# Nanobody substitutions against a PadR domain protein

The target was a transcription regulator PadR N-terminal domain-containing protein.

Target sequence: MNGKISSDLLRGHTDTIVLKILMDGDSYGYEIYKKIIEKSEGVYELKEATLYSSFRRLEKDGNIISYWGDETLGGRRKYYKITPLGEDVYNLNKHDWEFAKKIIDKLL

Starting nanobody, numbered sequentially along the chain: DVQLQASGGGSVQAGGSLRLSCVASQNILIFQVMGWYRQVPGSQRERVALISDRSTIYAGSVEGRFTISRDNAKNSIYLQMNNLKPEDSAVYYCRAYNGGEYWGQGTQVTVSS

The two are predicted to dock like this:
Amino acid sequence: MNGKISSDLLRGHTDTIVLKILMDGDSYGYEIYKKIIEKSEGVYELKEATLYSSFRRLEKDGNIISYWGDETLGGRRKYYKITPLGEDVYNLNKHDWEFAKKIIDKLL
Amino acid sequence: DVQLQASGGGSVQAGGSLRLSCVASQNILIFQVMGWYRQVPGSQRERVALISDRSTIYAGSVEGRFTISRDNAKNSIYLQMNNLKPEDSAVYYCRAYNGGEYWGQGTQVTVSS
């Protein structure tokens, strides 16, 4: 897949994407970043600051929690875990996206 | 201290309707998400419907038959259940989130053939 997705089209979706990744298991920032790049085949233009802002917002809102992992070879990593609220927020946001996609497809 | 009071359960024949109510002890605008869950004995609670300030979602088995709604003035959410089926029989619970998680006590719904 070639090209880049405009930032206007990406706006407002980073939180939902992070939640989706965390539904598959606890993860840490660099791993989440890698998964987004790999799953989007590199066309999702993701800045580290945007990702860290997403983590802060999700944690402040109670959608994720964080903890330190001491068991890794690279020292401490900050892990994130989705909460039951975060799972519900993901499902609501995914439903909103699927509805919007259906309507936009009709208009284009 | 948040309390949720669920009511409106009862017995009904298949094809009938019931309306569940959940009243919160505090202003429900503080909750990011509210919803209804149900449980049959020996099973995990399953999500039935969720509501936020922007949208609703439903379990596939109830979509088109159940409607969740809010009344902010009465600090309440509702579940209108139409065309009820025996497999809808369960204890129904309301749930709310605002950084913490809160559950109401259950209300029994029994649908007979």
């Amino acid at each position: 897949m070639n090209g880049k997705i405009s930032s206007d089209l990406l706006r407002g979706h980073t939180d939902t994407i992070v939640l989706k990744i965390l539904m598959d298991g606890d993860s840490y920032g660099y791993e989440i970043y890698k998964k987004i790049i790999e799953k989007s085949e590199g066309v999702y233009e993701l800045k580290e600051a945007t990702l860290y802002s997403s983590f802060r917002r999700l944690e402040k809102d109670g959608n994720i929690i964080s903890y330190w992992g001491d068991e890794t070879l690279g020292g401490r990593r900050k892990y994130y875990k989705i909460t039951p609220l975060g799972e519900d927020v993901y499902n609501l946001n995914k439903h909103d996206w699927e509805f919007a996609k259906k309507i936009i497809d009709k208009l284009l | 201290d948040v309390q949720l009071q669920a009511s409106g359960g009862g017995s009904v024949q298949a094809g009938g309707s019931l309306r569940l109510s959940c009243v919160a002890s505090q202003n429900i605008l503080i909750f990011q998400v509210m919803g209804w869950y149900r449980q049959v004995p020996g099973s995990q609670r399953e999500r039935v419907a969720l509501i936020s300030d922007r949208s609703t979602i439903y379990a596939g088995s109830v979509e088109g038959r159940f409607t969740i709604s809010r009344d902010n003035a009465k600090n309440s959410i509702y579940l209108q259940m139409n065309n009820l089926k025996p497999e809808d029989s369960a204890v129904y619970y309301c749930r709310a989130y605002n950084g913490g998680e809160y559950w109401g006590q259950g209300t029994q719904v029994t649908v007979s053939s």

All structures and binding effects here were computational predictions, with no experimental measurements behind them.

## Design 1: Ile30Asp + Gln32Asn + Asn98Asp

When introduced into the starting nanobody, Ile30Asp + Gln32Asn + Asn98Asp impaired predicted binding. The substitutions added negative charge to CDR1 and CDR3 and shortened a CDR1 amide. Neither this design nor the start could be placed reliably on the target, so contacts could not explain the loss.

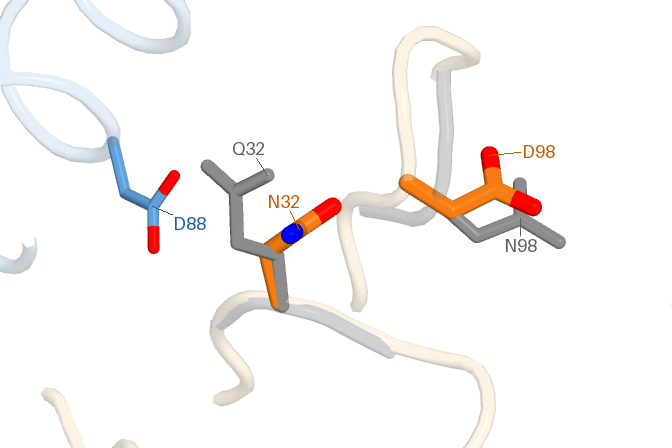
Gln32Asn and Asn98Asp near target Asp88, with the old binder overlaid on the new pose, old side chains gray, new ones orange and target residues blue. Dashes in these pictures mark polar contacts in a single prediction; a bond that most other predictions lack is treated as absent in the text.

## Design 2: Val33Thr + Leu50Phe + Arg95Gly

Predicted affinity after Val33Thr + Leu50Phe + Arg95Gly stood below that of the start, still the best design so far. CDR1 gained a hydroxyl, CDR2 gained an aromatic ring and CDR3 lost a positive charge. The binding position remained uncertain.

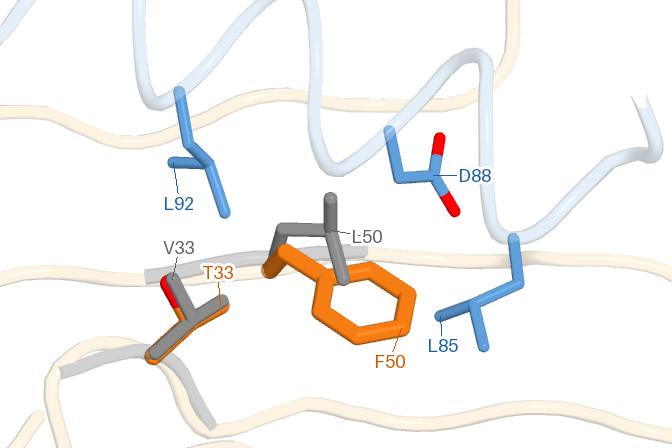
Val33Thr and Leu50Phe with target Leu85, Asp88 and Leu92.

## Design 3: Gln32Ile + Val33Ile + Ser55Phe

Bearing Gln32Ile + Val33Ile + Ser55Phe, the nanobody was predicted to bind less strongly than the start. Extra hydrophobic surface on CDR1 and CDR2 did not produce a well-defined complex.

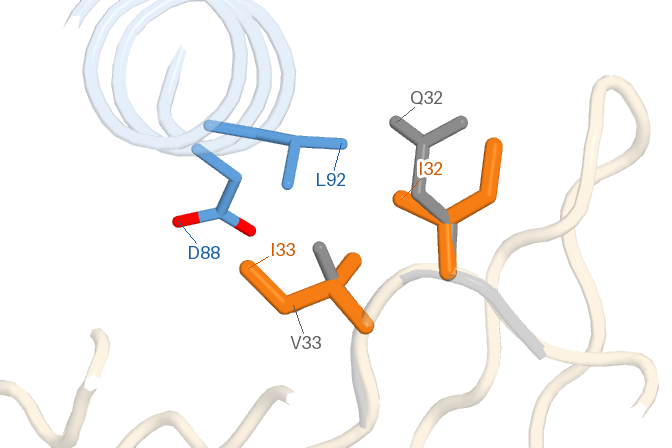
Gln32Ile and Val33Ile with target Asp88 and Leu92.

## Design 4: Gln32Asn

Against the start, Gln32Asn lost on predicted binding. It kept the CDR1 amide but shortened its reach by one carbon. No dependable contacts were available to interpret the result.

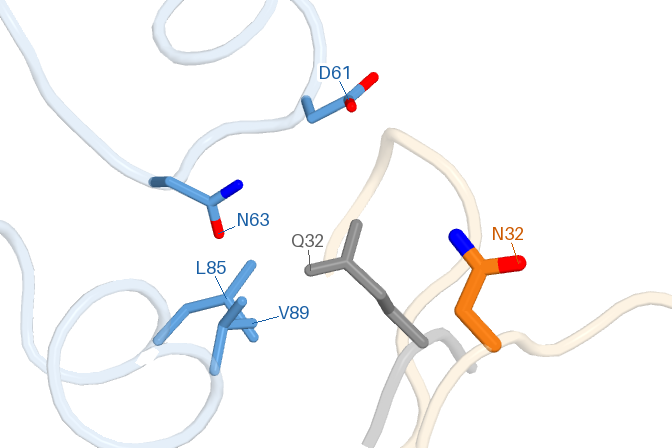
Gln32Asn with target Asp61, Asn63, Leu85 and Val89.

## Design 5: Gln32Met + Arg95Tyr + Tyr97Asn

Under Gln32Met + Arg95Tyr + Tyr97Asn, the computed interface became weaker than that of the start. CDR1 became less polar, while CDR3 lost a charge and had its aromatic ring moved to an earlier position. The docking stayed unresolved.

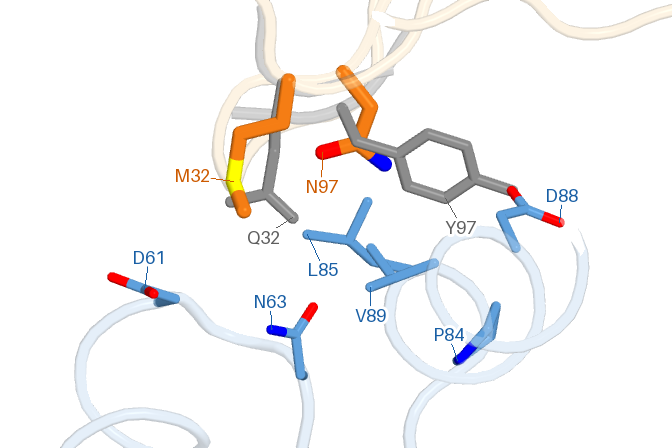
Gln32Met and Tyr97Asn with target Asp61, Asn63, Leu85 and Asp88.

## Design 6: Gln32Arg + Leu50Phe + Ile57Met

When introduced into the start, Gln32Arg + Leu50Phe + Ile57Met reduced predicted binding. A positive charge in CDR1 and two reshaped hydrophobic side chains in CDR2 again left the nanobody without a credible placement.

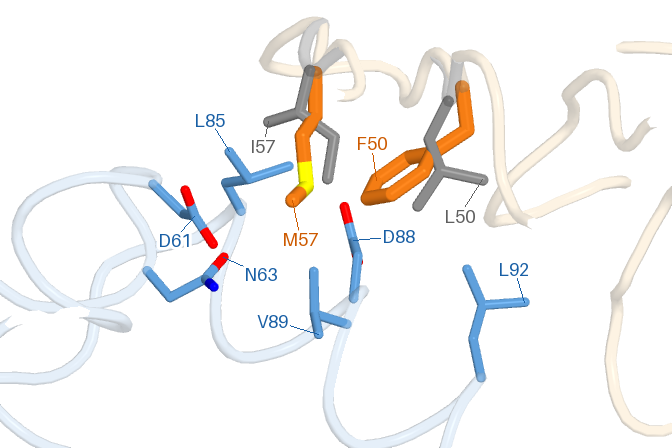
Ile57Met and Leu50Phe with target residues including Leu85, Asp88 and Leu92.

## Design 7: Leu50Lys + Thr56Gln + Tyr97Ile

Expected affinity after Leu50Lys + Thr56Gln + Tyr97Ile fell below that of the start. CDR2 gained a charge and a longer polar side chain, and CDR3 traded a ring for a branched aliphatic group. The model was too uncertain to suggest a cause.

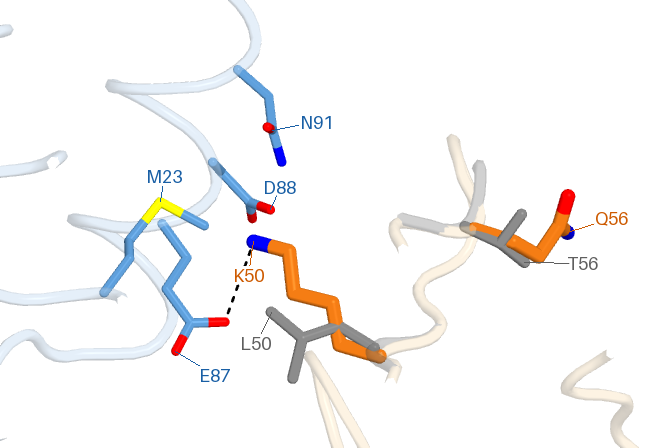
Leu50Lys and Thr56Gln with target Met23, Glu87, Asp88 and Asn91.

## Design 8: Arg95Asn

Bearing Arg95Asn, the nanobody bound less strongly than the start in the prediction. A long, positive side chain at the base of CDR3 became short and neutral, though no target partner could be assigned to either.

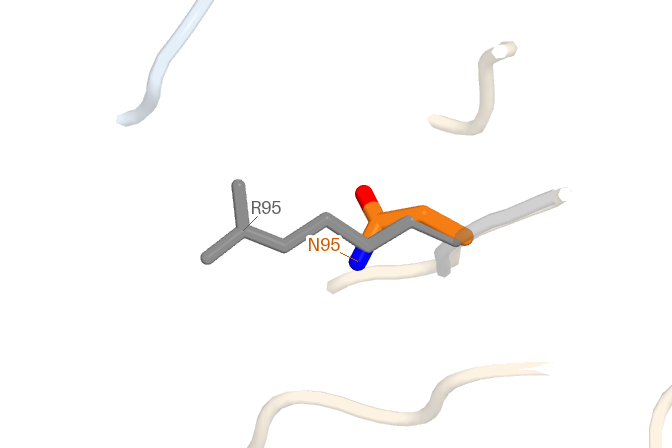
Arg95Asn, with no target residue close enough to be drawn.

## Design 9: Ser55Asp

Against the start, Ser55Asp was predicted to lose on binding. Replacing a CDR2 hydroxyl with a carboxylate left the complex poorly defined. None of the substitutions to this point was carried forward.

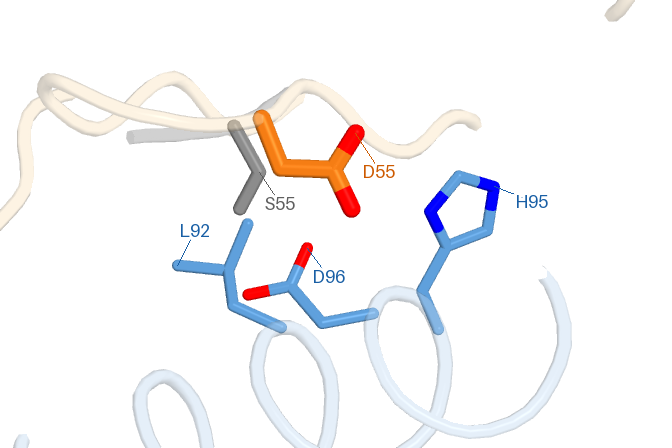
Ser55Asp with target Leu92, His95 and Asp96.

## Design 10: Gly99Val

Under Gly99Val, the predicted interface became much stronger than that of the start, making this the best design so far. The nanobody now had a credible position on the target, yet Val99 in CDR3 only grazed target Lys60, Asp61 and Gly62. Such light contact hardly explained so large a gain. Valine allows fewer backbone conformations than glycine, so it may have held CDR3 in a shape suited to binding.

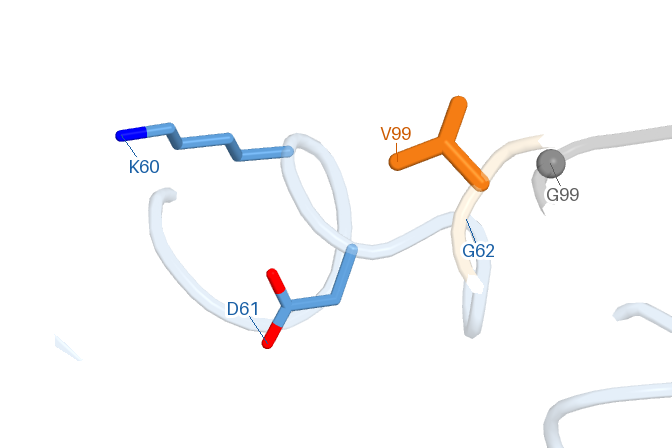
Gly99Val with target Lys60, Asp61 and Gly62.

## Design 11: Leu50Ile + Tyr97Thr

When introduced into the Gly99Val design, Leu50Ile + Tyr97Thr improved predicted binding, and both were carried forward. In CDR2, Ile50 lay against target Asp88 and Leu92, as leucine had. In CDR3, Tyr97 had packed against target Leu85 and Asp88 and hydrogen-bonded to the latter, whereas Thr97 only brushed Leu85.

Elsewhere, binder Arg95 gained a salt bridge to target Asp88, and binder Ile57 met target Asn91. Removing the ring may have opened the aspartate to a charged partner, but the gain could not be assigned to either substitution alone.

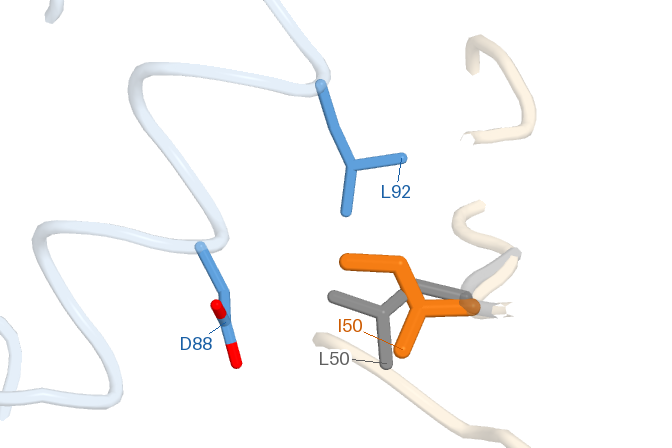
Leu50Ile with target Asp88 and Leu92.

## Design 12: Gly100Asn

Predicted affinity after Gly100Asn stood below that of the best design so far. Neither residue at this CDR3 position kept a steady contact with the target, but the backbone hydrogen bond between binder Thr56 and target His95 disappeared. The effect was presumably indirect, perhaps through a loop shape that favored glycine.

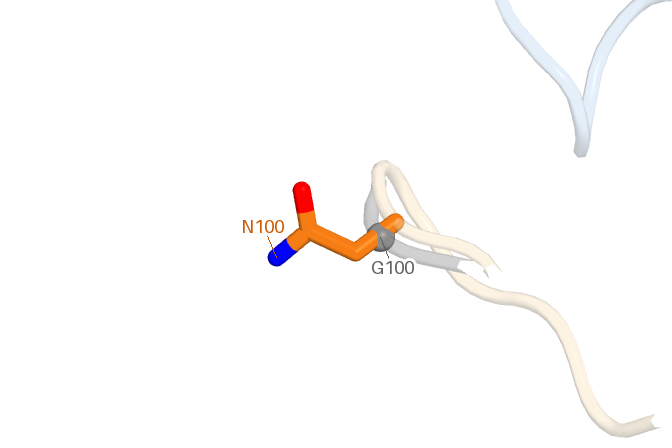
Gly100Asn, with no target residue near enough to appear.

## Design 13: Thr97Tyr + Asn98Asp

Bearing Thr97Tyr + Asn98Asp, the nanobody was expected to bind far less strongly than the best design so far. The restored CDR3 tyrosine packed more fully against target Leu85, while Asp98, like asparagine, only skimmed target Asp61 and Leu85.

Binder Gln32 lost its packing against target Val89, binder Ser55 lost contact with target Asp96, and the binder's Thr56 backbone lost its bond to target His95. Repulsion from target Asp61 or the bulk of the ring could have disturbed the fit.

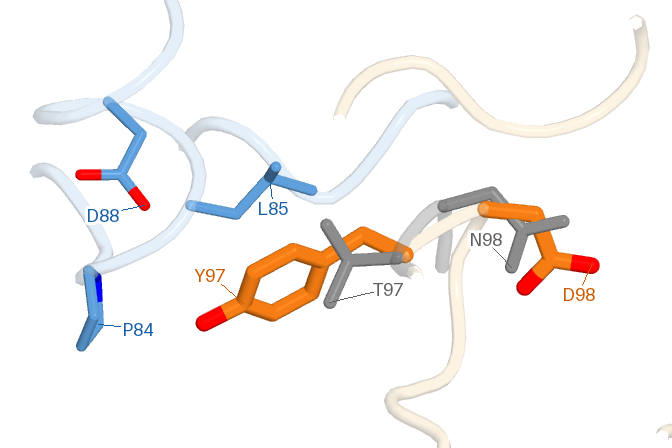
Thr97Tyr and Asn98Asp with target Pro84, Leu85 and Asp88.

## Design 14: Arg54Tyr

Against the best design so far, Arg54Tyr lost heavily on predicted binding. Arg54 in CDR2 had rested against target Asn93 and Asp96. Tyrosine instead packed against target Leu92 and hydrogen-bonded to Asn93.

Binder Ser55 and Thr97 gained hydrogen bonds to target Asp96 and Asp88, respectively, but binder Gln32 lost its bonds to target Asn63 and the Asp61 backbone, along with its Val89 packing. A rigid, neutral ring seemed a poor replacement for a flexible, positive side chain beside an aspartate.

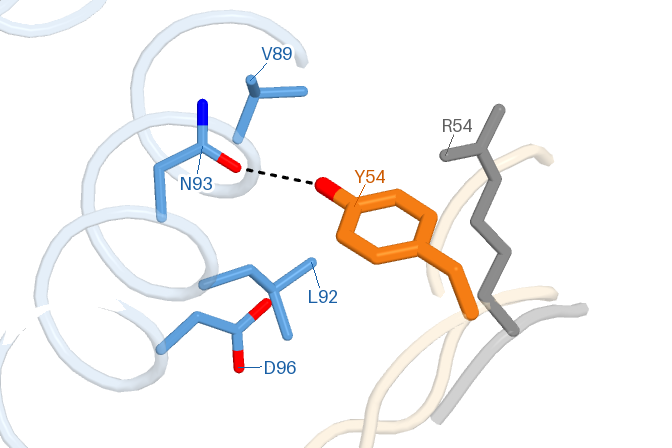
Arg54Tyr with target Val89, Leu92, Asn93 and Asp96.

## Design 15: Gln32Tyr + Thr56His

Under Gln32Tyr + Thr56His, the modelled interface became much weaker than in the best design so far. Gln32 in CDR1 had hydrogen-bonded to target Asn63 and the Asp61 backbone and packed against Leu85 and Val89. Tyrosine kept only Leu85. In CDR2, His56 made marginal contact with target His95, without the earlier backbone hydrogen bond.

Binder Val33 also lost target Leu85, while binder Arg47 lost its salt bridge to target Asp88 and binder Ile50 its packing there. New contacts from CDR3 evidently did not compensate, and the two substitutions' effects could not be separated.

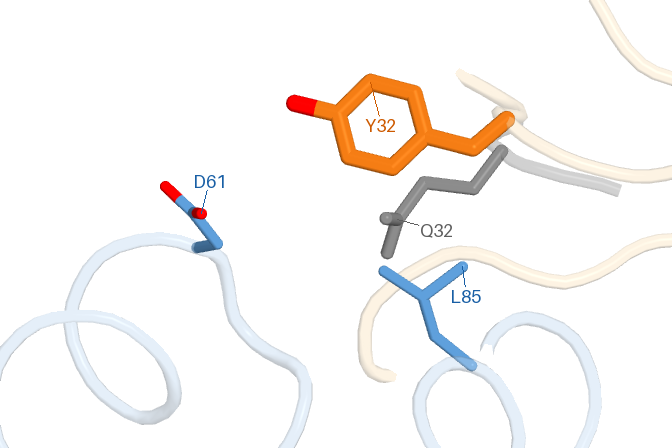
Gln32Tyr with target Asp61 and Leu85.

## Design 16: Arg54Lys

When introduced into the best design so far, Arg54Lys left predicted binding about the same and was not carried forward. Lysine preserved the packing against target Asn93 and Asp96. Taken with the tyrosine result, this suggested that a long, flexible, positive side chain suited this CDR2 position, with no particular need for arginine.

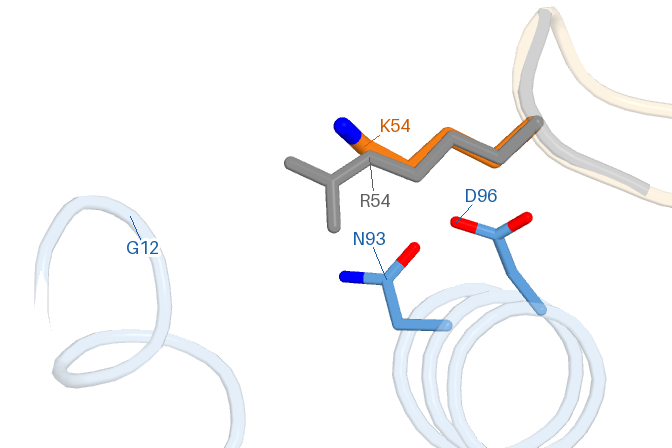
Arg54Lys with target Gly12, Asn93 and Asp96.

## Design 17: Ser52Asp + Asn98Arg

Computed affinity after Ser52Asp + Asn98Arg stood far below that of the best design so far. Asp52 in CDR2 lay against target Leu92, as serine had, putting a charge beside a hydrophobic side chain at a likely cost in lost hydration. Arg98 in CDR3 kept a faint contact with target Leu85 but no longer touched Asp61, despite its complementary charge.

Binder Thr97 gained contacts with target Pro84 and Asp88, while binder Gln32 again lost its hydrogen bonds and its packing against target Val89. Either substitution could have been responsible.

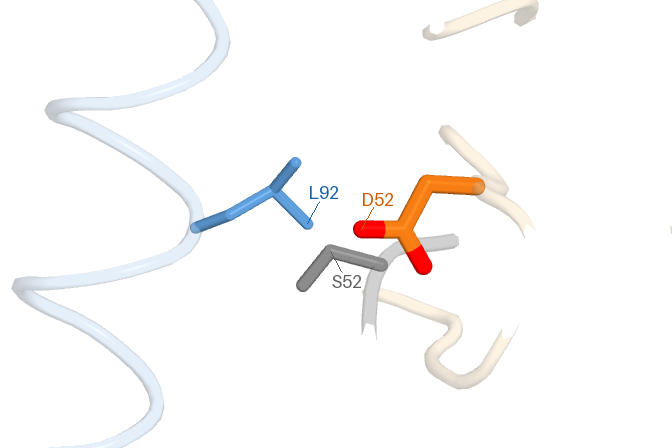
Ser52Asp with target Leu92.

## Design 18: Val33Thr

Bearing Val33Thr, the nanobody was predicted to bind far less strongly than the best design so far. Val33 in CDR1 had packed against target Leu85, Asp88 and Leu92, which lie on successive turns of a helix. Threonine hydrogen-bonded to Asp88 and still packed against it, but lost both leucines. Binder Gln32 also lost its hold on target Asp61, Asn63 and Val89.

Valine and threonine are nearly the same size, so polarity was the likely cause. The new hydrogen bond apparently could not repay the lost hydrophobic packing.

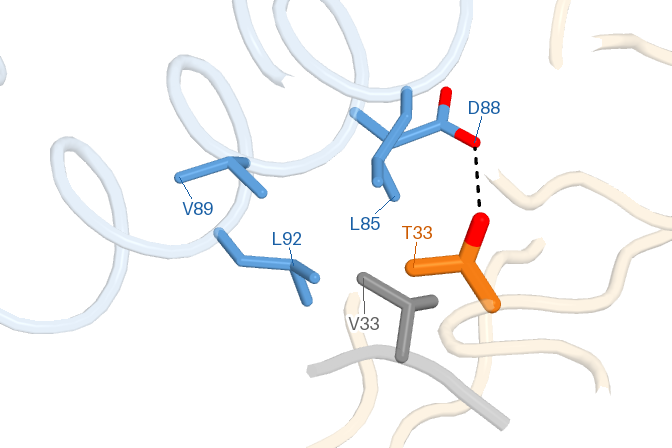
Val33Thr with target Leu85, Asp88, Val89 and Leu92.

## Design 19: Gln32Gly + Thr56Phe + Ile57Leu

Against the best design so far, Gln32Gly + Thr56Phe + Ile57Leu won on predicted binding, and all three were kept. Gly32 gave up glutamine's hydrogen bonds and only grazed target Leu85. In CDR2, Phe56 lightly touched target Leu92 and His95 without the backbone bond, and Leu57 kept isoleucine's packing against both but lost target Asn91.

The nanobody shifted on the target. Binder Ser55 gained a hydrogen bond to target Asp96, and binder Thr97 met target Pro84. Framework Arg47 traded its salt bridge with target Asp88 for packing against Asn91. Binder Ile50 and Arg54 lost contact with target Asp88 and Asp96, respectively.

Since the substituted residues themselves lost contacts overall, the gain may have come from this reseating. It also suggested that the Gln32 hydrogen bonds were dispensable.

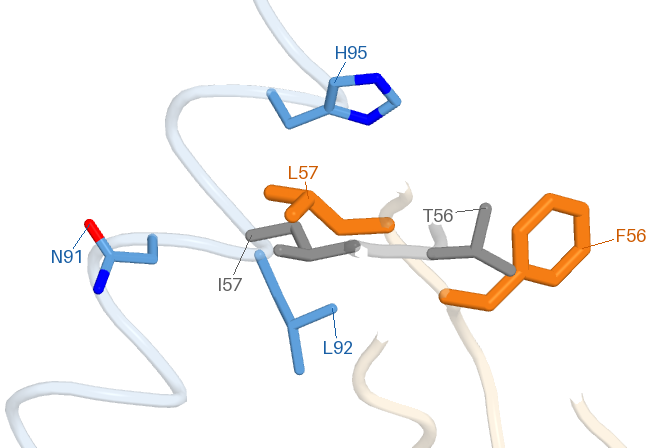
Ile57Leu and Thr56Phe with target Asn91, Leu92 and His95.

## The overall best design

Design 19 was the best, carrying Gln32Gly + Leu50Ile + Thr56Phe + Ile57Leu + Tyr97Thr + Gly99Val. Its interface was modelled with confidence, and its predicted binding was far stronger than that of the start.

Final sequence: DVQLQASGGGSVQAGGSLRLSCVASQNILIFGVMGWYRQVPGSQRERVAIISDRSFLYAGSVEGRFTISRDNAKNSIYLQMNNLKPEDSAVYYCRATNVGEYWGQGTQVTVSS

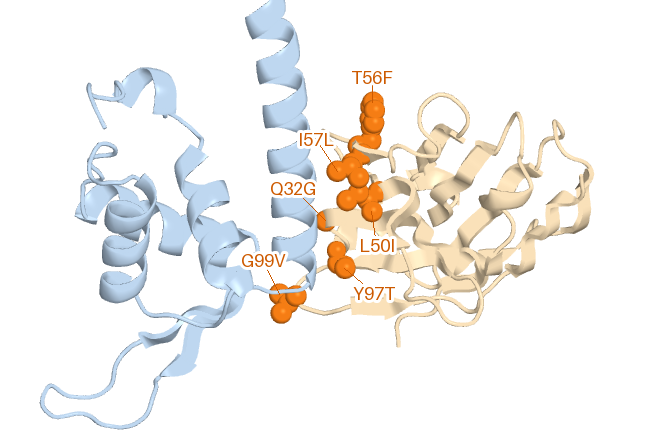
The final complex, with the target pale blue, the binder pale orange and side chains that differ from the start shown as orange spheres.

## What this target wanted from a binder

The predictions favored covering the target's helical face from Pro84 to Asp96 with aliphatic side chains. Binder Val33 spanned target Leu85 and Leu92, binder Ile50 packed against Leu92, and binder Leu57 lay against Leu92 and His95.

Polar partners completed the interface. Target Asp88 took a salt bridge from binder Arg95 and a hydrogen bond from the small Thr97, and target Asp96 took a hydrogen bond from binder Ser55. Binder Asn98 bonded backbone to backbone with target Leu85, while binder Thr97 and Glu101 covered target Pro84 and binder Arg47 met target Asn91.

Single substitutions gave the clearest guidance on the binder. The predictions favored valine at 33 and 99, glycine at 100 and arginine or lysine at 54, and disfavored a hydroxyl at 33 or tyrosine at 54. Charges at 52 or 98 and tyrosine at 32 were suspect, though tested only in combinations. An added hydrogen bond was a poor guide to predicted affinity, especially when it came at the expense of packing against the target's leucines.